# Substitutions in a minibinder against a Chitinophaga lipocalin-like protein

The target was a lipocalin-like protein from Chitinophaga, possibly a single domain of it: MFTVAAQKTSPAFQLKQLSWLEGKWTRTNTKPGRSGYEEWKKITPLSWKGQGITLKGTDTAFVEQLALEVKKDTLYYVAVVAENNGPVYFRITEVNANGFICENSTHDFPKKIVYWRNGNVLRVITSDEKKSIGFLFQKQEKQ

The starting design was an 85-residue minibinder: MKKIEEETKEKMLELLDELIKEVESQEEKDPDVLALIFRLKYRIERIKDFDKIQKKNIKIFIKELRFLLGDHEYVNELEEELKKV

This is the structural model for those sequences.
Amino acid sequence: MFTVAAQKTSPAFQLKQLSWLEGKWTRTNTKPGRSGYEEWKKITPLSWKGQGITLKGTDTAFVEQLALEVKKDTLYYVAVVAENNGPVYFRITEVNANGFICENSTHDFPKKIVYWRNGNVLRVITSDEKKSIGFLFQKQEKQ
Amino acid sequence: MKKIEEETKEKMLELLDELIKEVESQEEKDPDVLALIFRLKYRIERIKDFDKIQKKNIKIFIKELRFLLGDHEYVNELEEELKKV
């Protein structure tokens, strides 16, 4: 008789699956004269910090402060931007070795964010019920 | 909401819809600008009044749009409309 035990997925295991995210990811779908990147650092096994930066020329246009944090045994994607009134939490609803889905149905836009990696290419798709916007990145090689 | 605030809301939504048309007509659509426009439009659609906090956040959106788009007629009009309230 063969018995398959359900795999228990903890926030620590979820973050370990996402270890490929660490480092710097350079935007590849920008208009001429514009650039950007997203950079992630592991602060603890359960708390990662990220930063998204959009530039025009050498000047920073805006910055997003990002985090992957655990609250009450649940993993959250956290975004802080100047035009919002504090952090916005998106609950991680799916995770595997290639990416994650996070959601906040009460947020205006986006309500859903998908990170999906294929090798050294990262796609980040932000969406709601009617529309979506995709951001493409290439992993930056360490110097 | 006051009559002037309703007029401002309607005009700002019209300007944002024109910006969306302009960006979406481009061969390579600008995802950074679209993201800002969608977020601002969503915010204005649901505004109950133009209080101090809402106006501050809308000003930040407009500043970010101007940074990305430069001198742009619709961004200038958005800024002028906000001054009315």

All structures and binding effects described here are computed predictions, not experimental findings.

## I20E

Following I20E, the complex showed essentially unchanged predicted binding, and the starting design remained the running best. In the binder's first helix, neither isoleucine nor glutamate made lasting contact with the target, which probably explains why so different a side chain was tolerated.

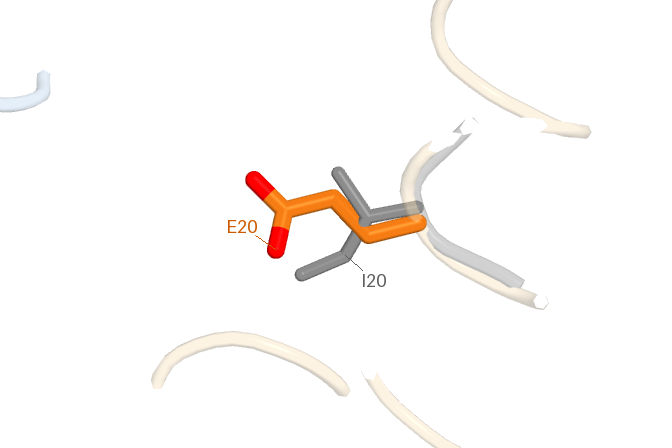
I20E is shown with the old side chain gray and the new one orange; target residues, blue in these close-ups, are too distant to appear. In every panel, a dashed line is a polar contact in that particular model; the text follows the consensus of the predictions, so the two can differ.

## F38D

The F38D variant was predicted to be a much worse binder. From helix 2, F38 had rested against target F109, I133 and K131. With aspartate, the complex could not be modelled reliably. A short, charged side chain presumably could not replace a ring covering this largely hydrophobic patch.

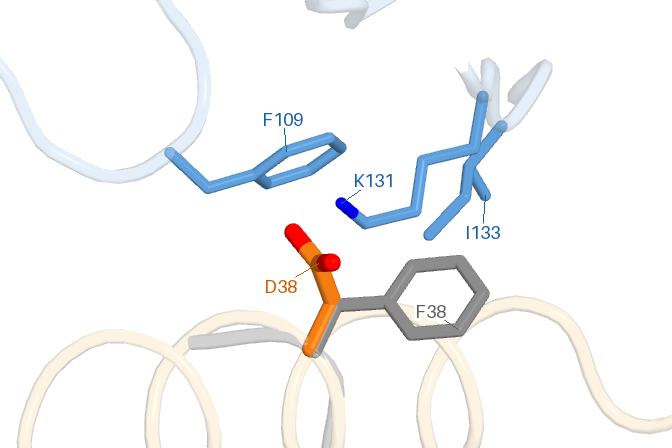
F38D is overlaid on the earlier design's pose, with target F109, K131 and I133.

## F61R

Next to the running best, the F61R variant bound far more weakly in the prediction. F61, in helix 3, had lain against target E83, and arginine formed a salt bridge with that residue. However, binder R39 lost its own bridge to E83 and its packing against E83 and target F109. The new ion pair seemed to come at the expense of a more valuable arrangement.

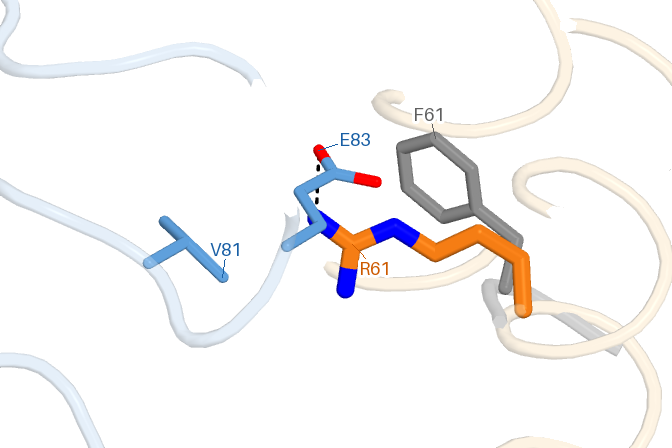
F61R is shown beside target V81 and E83.

## F67D

F67D appeared to impair binding in the model. The helix 3 phenylalanine had spread across target K56, D59, T60 and A61, with a backbone hydrogen bond to K56. Aspartate kept only the A61 contact, and binder L68 came away from target F62. Lost surface coverage was a likely cause, perhaps compounded by placing an acid near target D59.

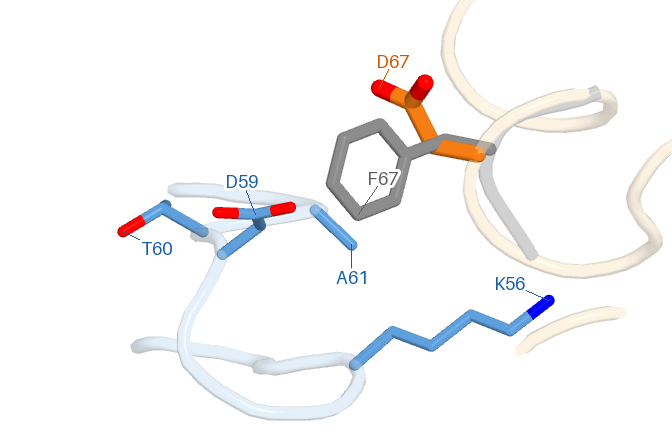
F67D is shown with target K56, D59, T60 and A61.

## G70Q

There was reason to expect that G70Q left binding about as strong as before, and it was not carried forward. Glycine and glutamine both merely grazed target K56 from this binder loop. The backbone hydrogen bond to K56 passed from binder F67 to L68, apparently an even exchange.

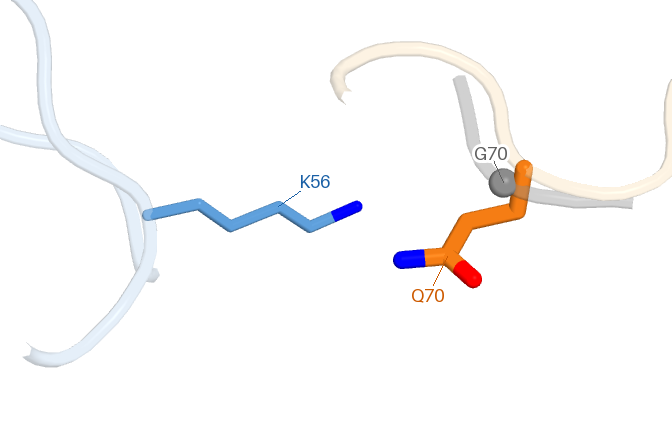
G70Q is shown near target K56.

## V33E

With V33E, the complex showed little change in predicted binding, so the starting design stayed in place. The helix 2 valine had only brushed target R34, whereas glutamate formed salt bridges with both R34 and K31. Meanwhile, binder D32 lost its bridge to R34, E28 its backbone hydrogen bond to K31, and F38 its contact with target F109. The gains and losses may simply have cancelled.

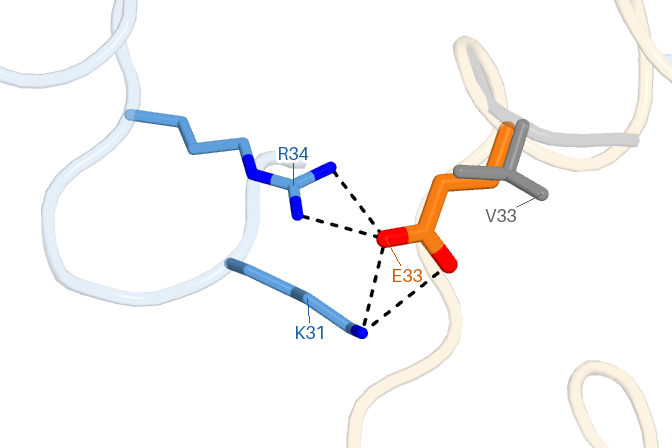
V33E is shown with target K31 and R34.

## R39Q

The R39Q variant came out as a much poorer binder in the calculation. R39, in helix 2, had lain against target F109 and E83 while pairing with the latter's charge. Glutamine, shorter and neutral, only skimmed target V81 and F109. Binder R43 and N57 also lost contacts with E83, suggesting that R39 helped organize the interface around this acidic loop residue.

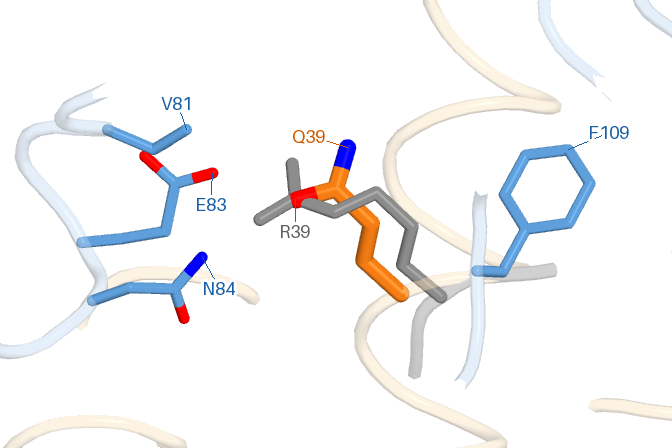
R39Q is shown among target V81, E83, N84 and F109.

## L68V

Compared with the running best, the L68V variant was predicted to bind about equally well, and it was not kept. Like leucine, valine at this helix 3 position nestled against target R34 and F62 and made a backbone hydrogen bond to R34. The smaller branched hydrophobe seemed sufficient for the job.

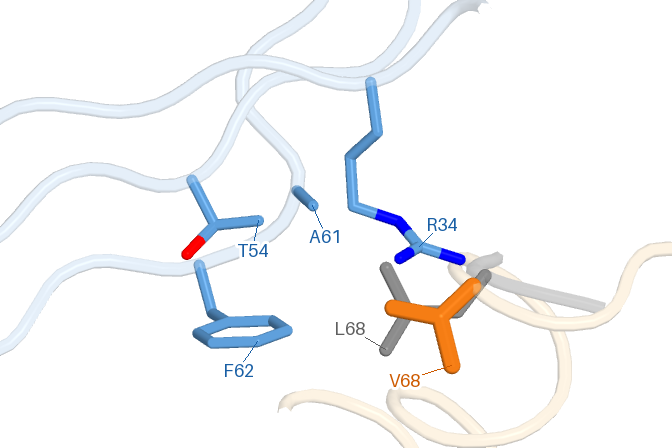
L68V is shown with target R34, T54, A61 and F62.

## Y42R

Y42R appeared to improve binding in the model, and it became the running best. In helix 2, tyrosine had contacted target D108 and hydrogen-bonded to target K111. Arginine kept the former contact and gave up the latter. Binder R43 now also lay against D108, and R46 gained a hydrogen bond to the backbone of target T106, although it sat near the like-charged K111. Positive charge plausibly suited a surface bearing D108 and D128, but the benefit may have come partly through these neighboring arginines.

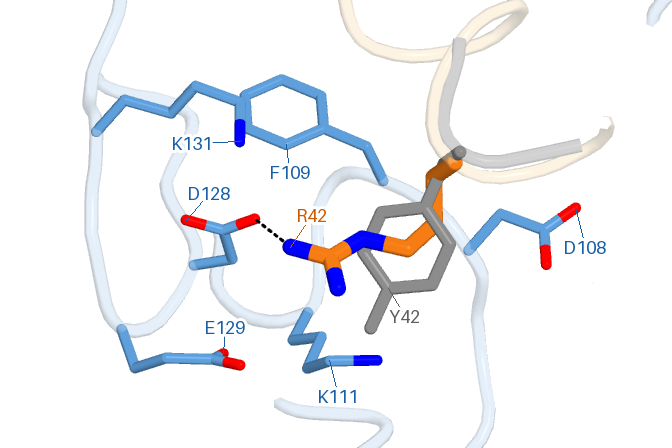
Y42R is shown with target D108, F109, K111, D128, E129 and K131.

## R39L

There was reason to expect that R39L, made on the Y42R background, weakened binding severely. No dependable bound arrangement emerged. Leucine might have suited target F109, but it could not form a salt bridge with E83. Together with glutamine, it suggested that neither polarity nor hydrophobicity alone could replace arginine's reach and charge.

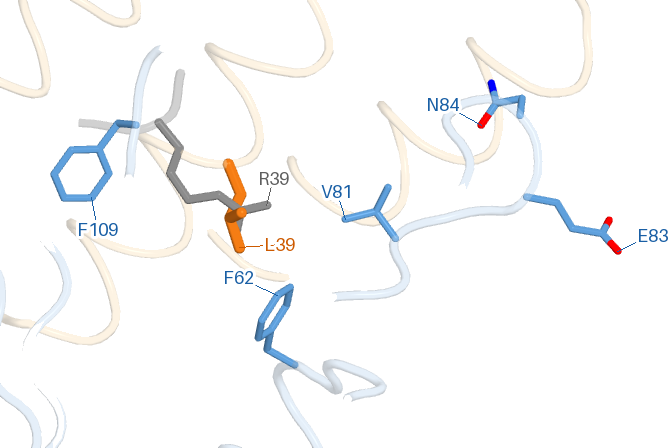
R39L is shown among target F62, V81, E83, N84 and F109.

## L68A

After L68A, the complex showed sharply impaired predicted binding. Alanine kept the backbone hydrogen bond that L68 made to target K56 in the running best, but lost the packing against R34 and F62. Farther away, binder R39 and R43 lost packing with target E83 and D108, respectively. Since valine had been tolerated, a lone methyl group was probably too small to fill the site.

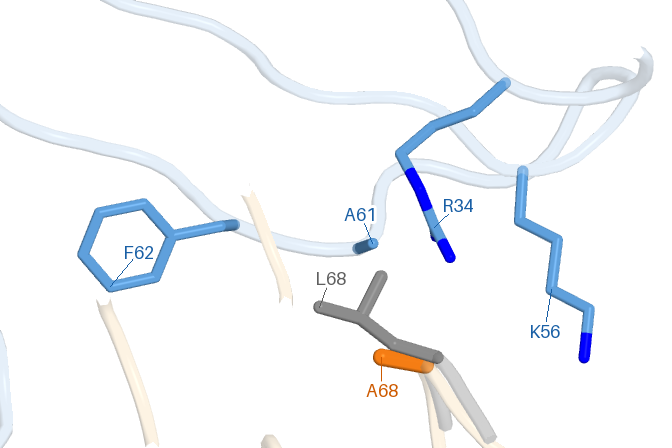
L68A is shown with target R34, K56, A61 and F62.

## A35V

The A35V variant was predicted to be a better binder, and it became the running best, with Y42R retained. From helix 2, alanine had scarcely reached target I133 and F135. Valine settled against both and against F109. Binder R42 also gained contact with F109, while R46 exchanged a salt bridge with target D108 for a hydrogen bond to the H107 backbone. The added methyl groups most likely filled spare room over the hydrophobic patch next to binder F38.

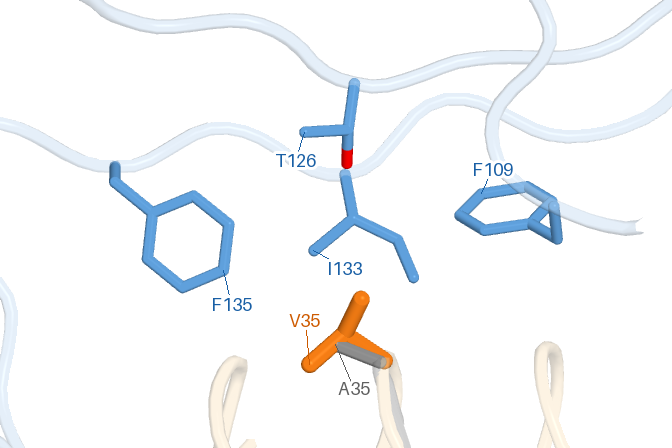
A35V is shown with target F109, T126, I133 and F135.

## L68D

Against the running best, now A35V+Y42R, the L68D variant bound far less well in the model. Aspartate formed a salt bridge with target R34 and a backbone hydrogen bond to K31, but leucine's packing against R34 and F62 disappeared. The binder shifted on the target, and its D30 and D32 both lost their bridges to R34. As with alanine, the missing hydrophobic bulk seemed decisive, and a new ion pair did not compensate.

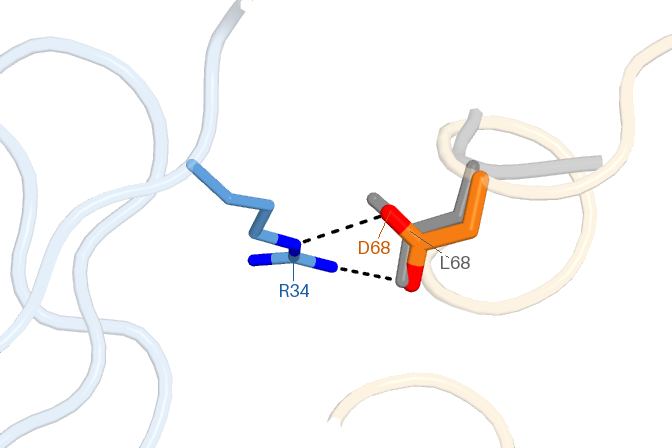
L68D is shown with target R34, with the old binder overlaid on the new pose.

## F61Y

F61Y appeared to impair modelled binding severely. Unlike phenylalanine, tyrosine made no persistent contact with the target, and binder R39 lost its packing and salt bridge with target E83. Arginine at position 61 had disrupted the same pairing, so the plain ring may have helped hold E83 where R39 could engage it.

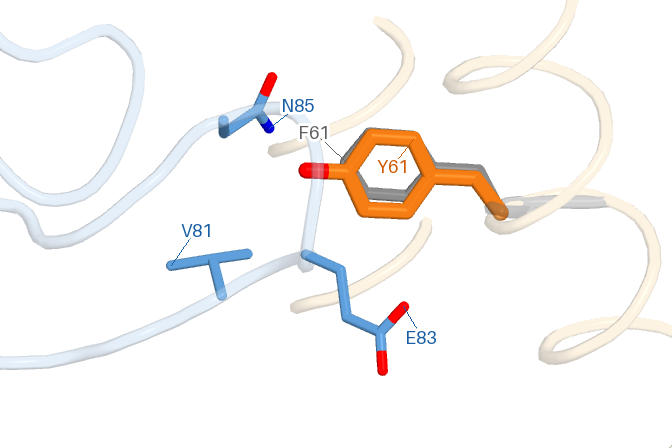
F61Y is shown beside target V81, E83 and N85.

## R43E

There was reason to expect that R43E made binding much weaker. R43, in helix 2, had linked two target loops through hydrogen bonds to N84 and the E83 backbone and a salt bridge with D108. Glutamate managed only a hydrogen bond to target N85, and binder R39 also lost hold of E83. Reversing the charge between E83 and D108 probably turned attraction into repulsion.

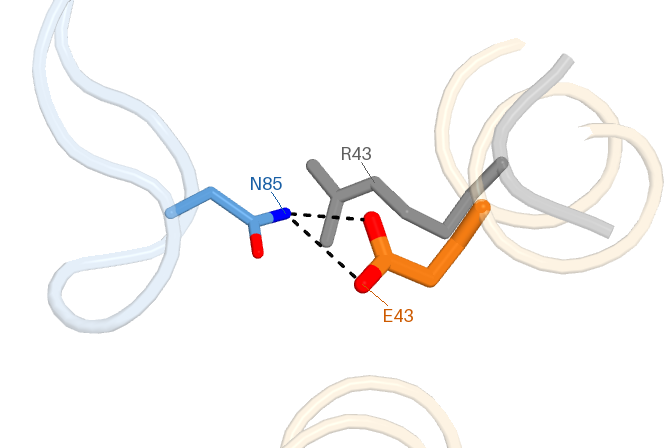
R43E is shown with target N85, with the old binder overlaid on the new pose.

## L68N

Following L68N, predicted binding fell steeply, and the binder could not be placed on the target with any certainty. Asparagine is close to leucine in size but polar. Its outcome suggested that aspartate's charge had not been the whole problem, and that the site by target R34 and F62 needed nonpolar bulk.

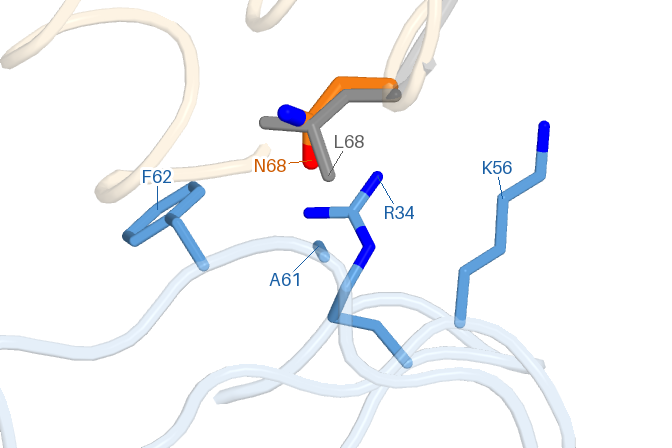
L68N is overlaid on the earlier design's pose, with target R34, K56, A61 and F62.

## F67Y

The F67Y variant was computed to be a much worse binder. Tyrosine kept the backbone hydrogen bond to target K56 and the packing against K56 and A61, but lost D59 and T60. Binder R39 also lost packing with target E83, and N57 its hydrogen bond to N85. Both substitutions at position 67 thus gave up D59 and T60, though the contacts did not explain why an added hydroxyl cost so much.

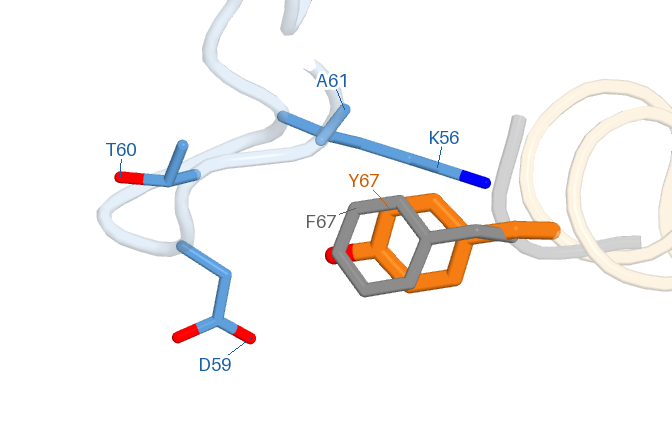
F67Y is shown with target K56, D59, T60 and A61.

## The best design

The best design overall was A35V+Y42R, with better predicted binding than the start and a confidently modelled interface.

Its sequence was: MKKIEEETKEKMLELLDELIKEVESQEEKDPDVLVLIFRLKRRIERIKDFDKIQKKNIKIFIKELRFLLGDHEYVNELEEELKKV

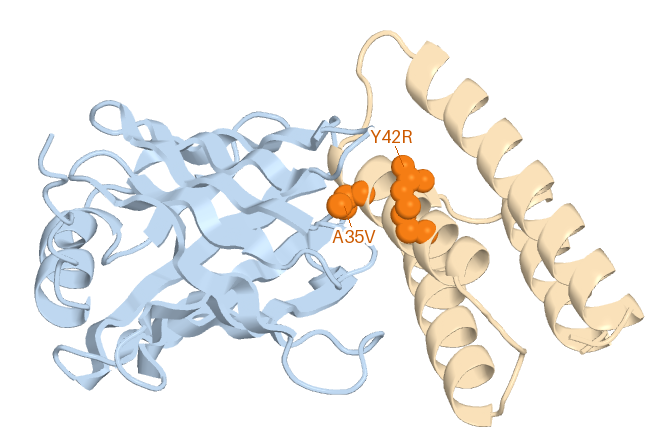
The final complex is shown with the target pale blue, the binder pale orange and the substituted side chains, V35 and R42, as orange spheres.

## What this target wants from a binder

The predictions favored hydrophobic side chains over target F109, I133 and F135, supplied by binder V35 and F38. On the same helix, they favored arginines at 39, 42 and 43, facing target E83, D108 and D128. The pairing of binder R39 with E83 looked especially important, since it was loosened in many variants predicted to bind much more weakly.

In helix 3, the predictions favored phenylalanine at 61, against target E83, and at 67, across target K56 and D59 to A61. Even tyrosine was a poor replacement at either. Position 68 needed a branched hydrophobe, leucine or valine, against target R34 and F62. Binder positions 20, 33 and 70 tolerated the substitutions tried, without predicted gain.

The changes to avoid were removing positive charge at 39 or 43, shrinking 68 to alanine, and putting polar or charged groups at the hydrophobic contacts. New salt bridges brought no predicted benefit when they displaced existing pairs or sacrificed packing.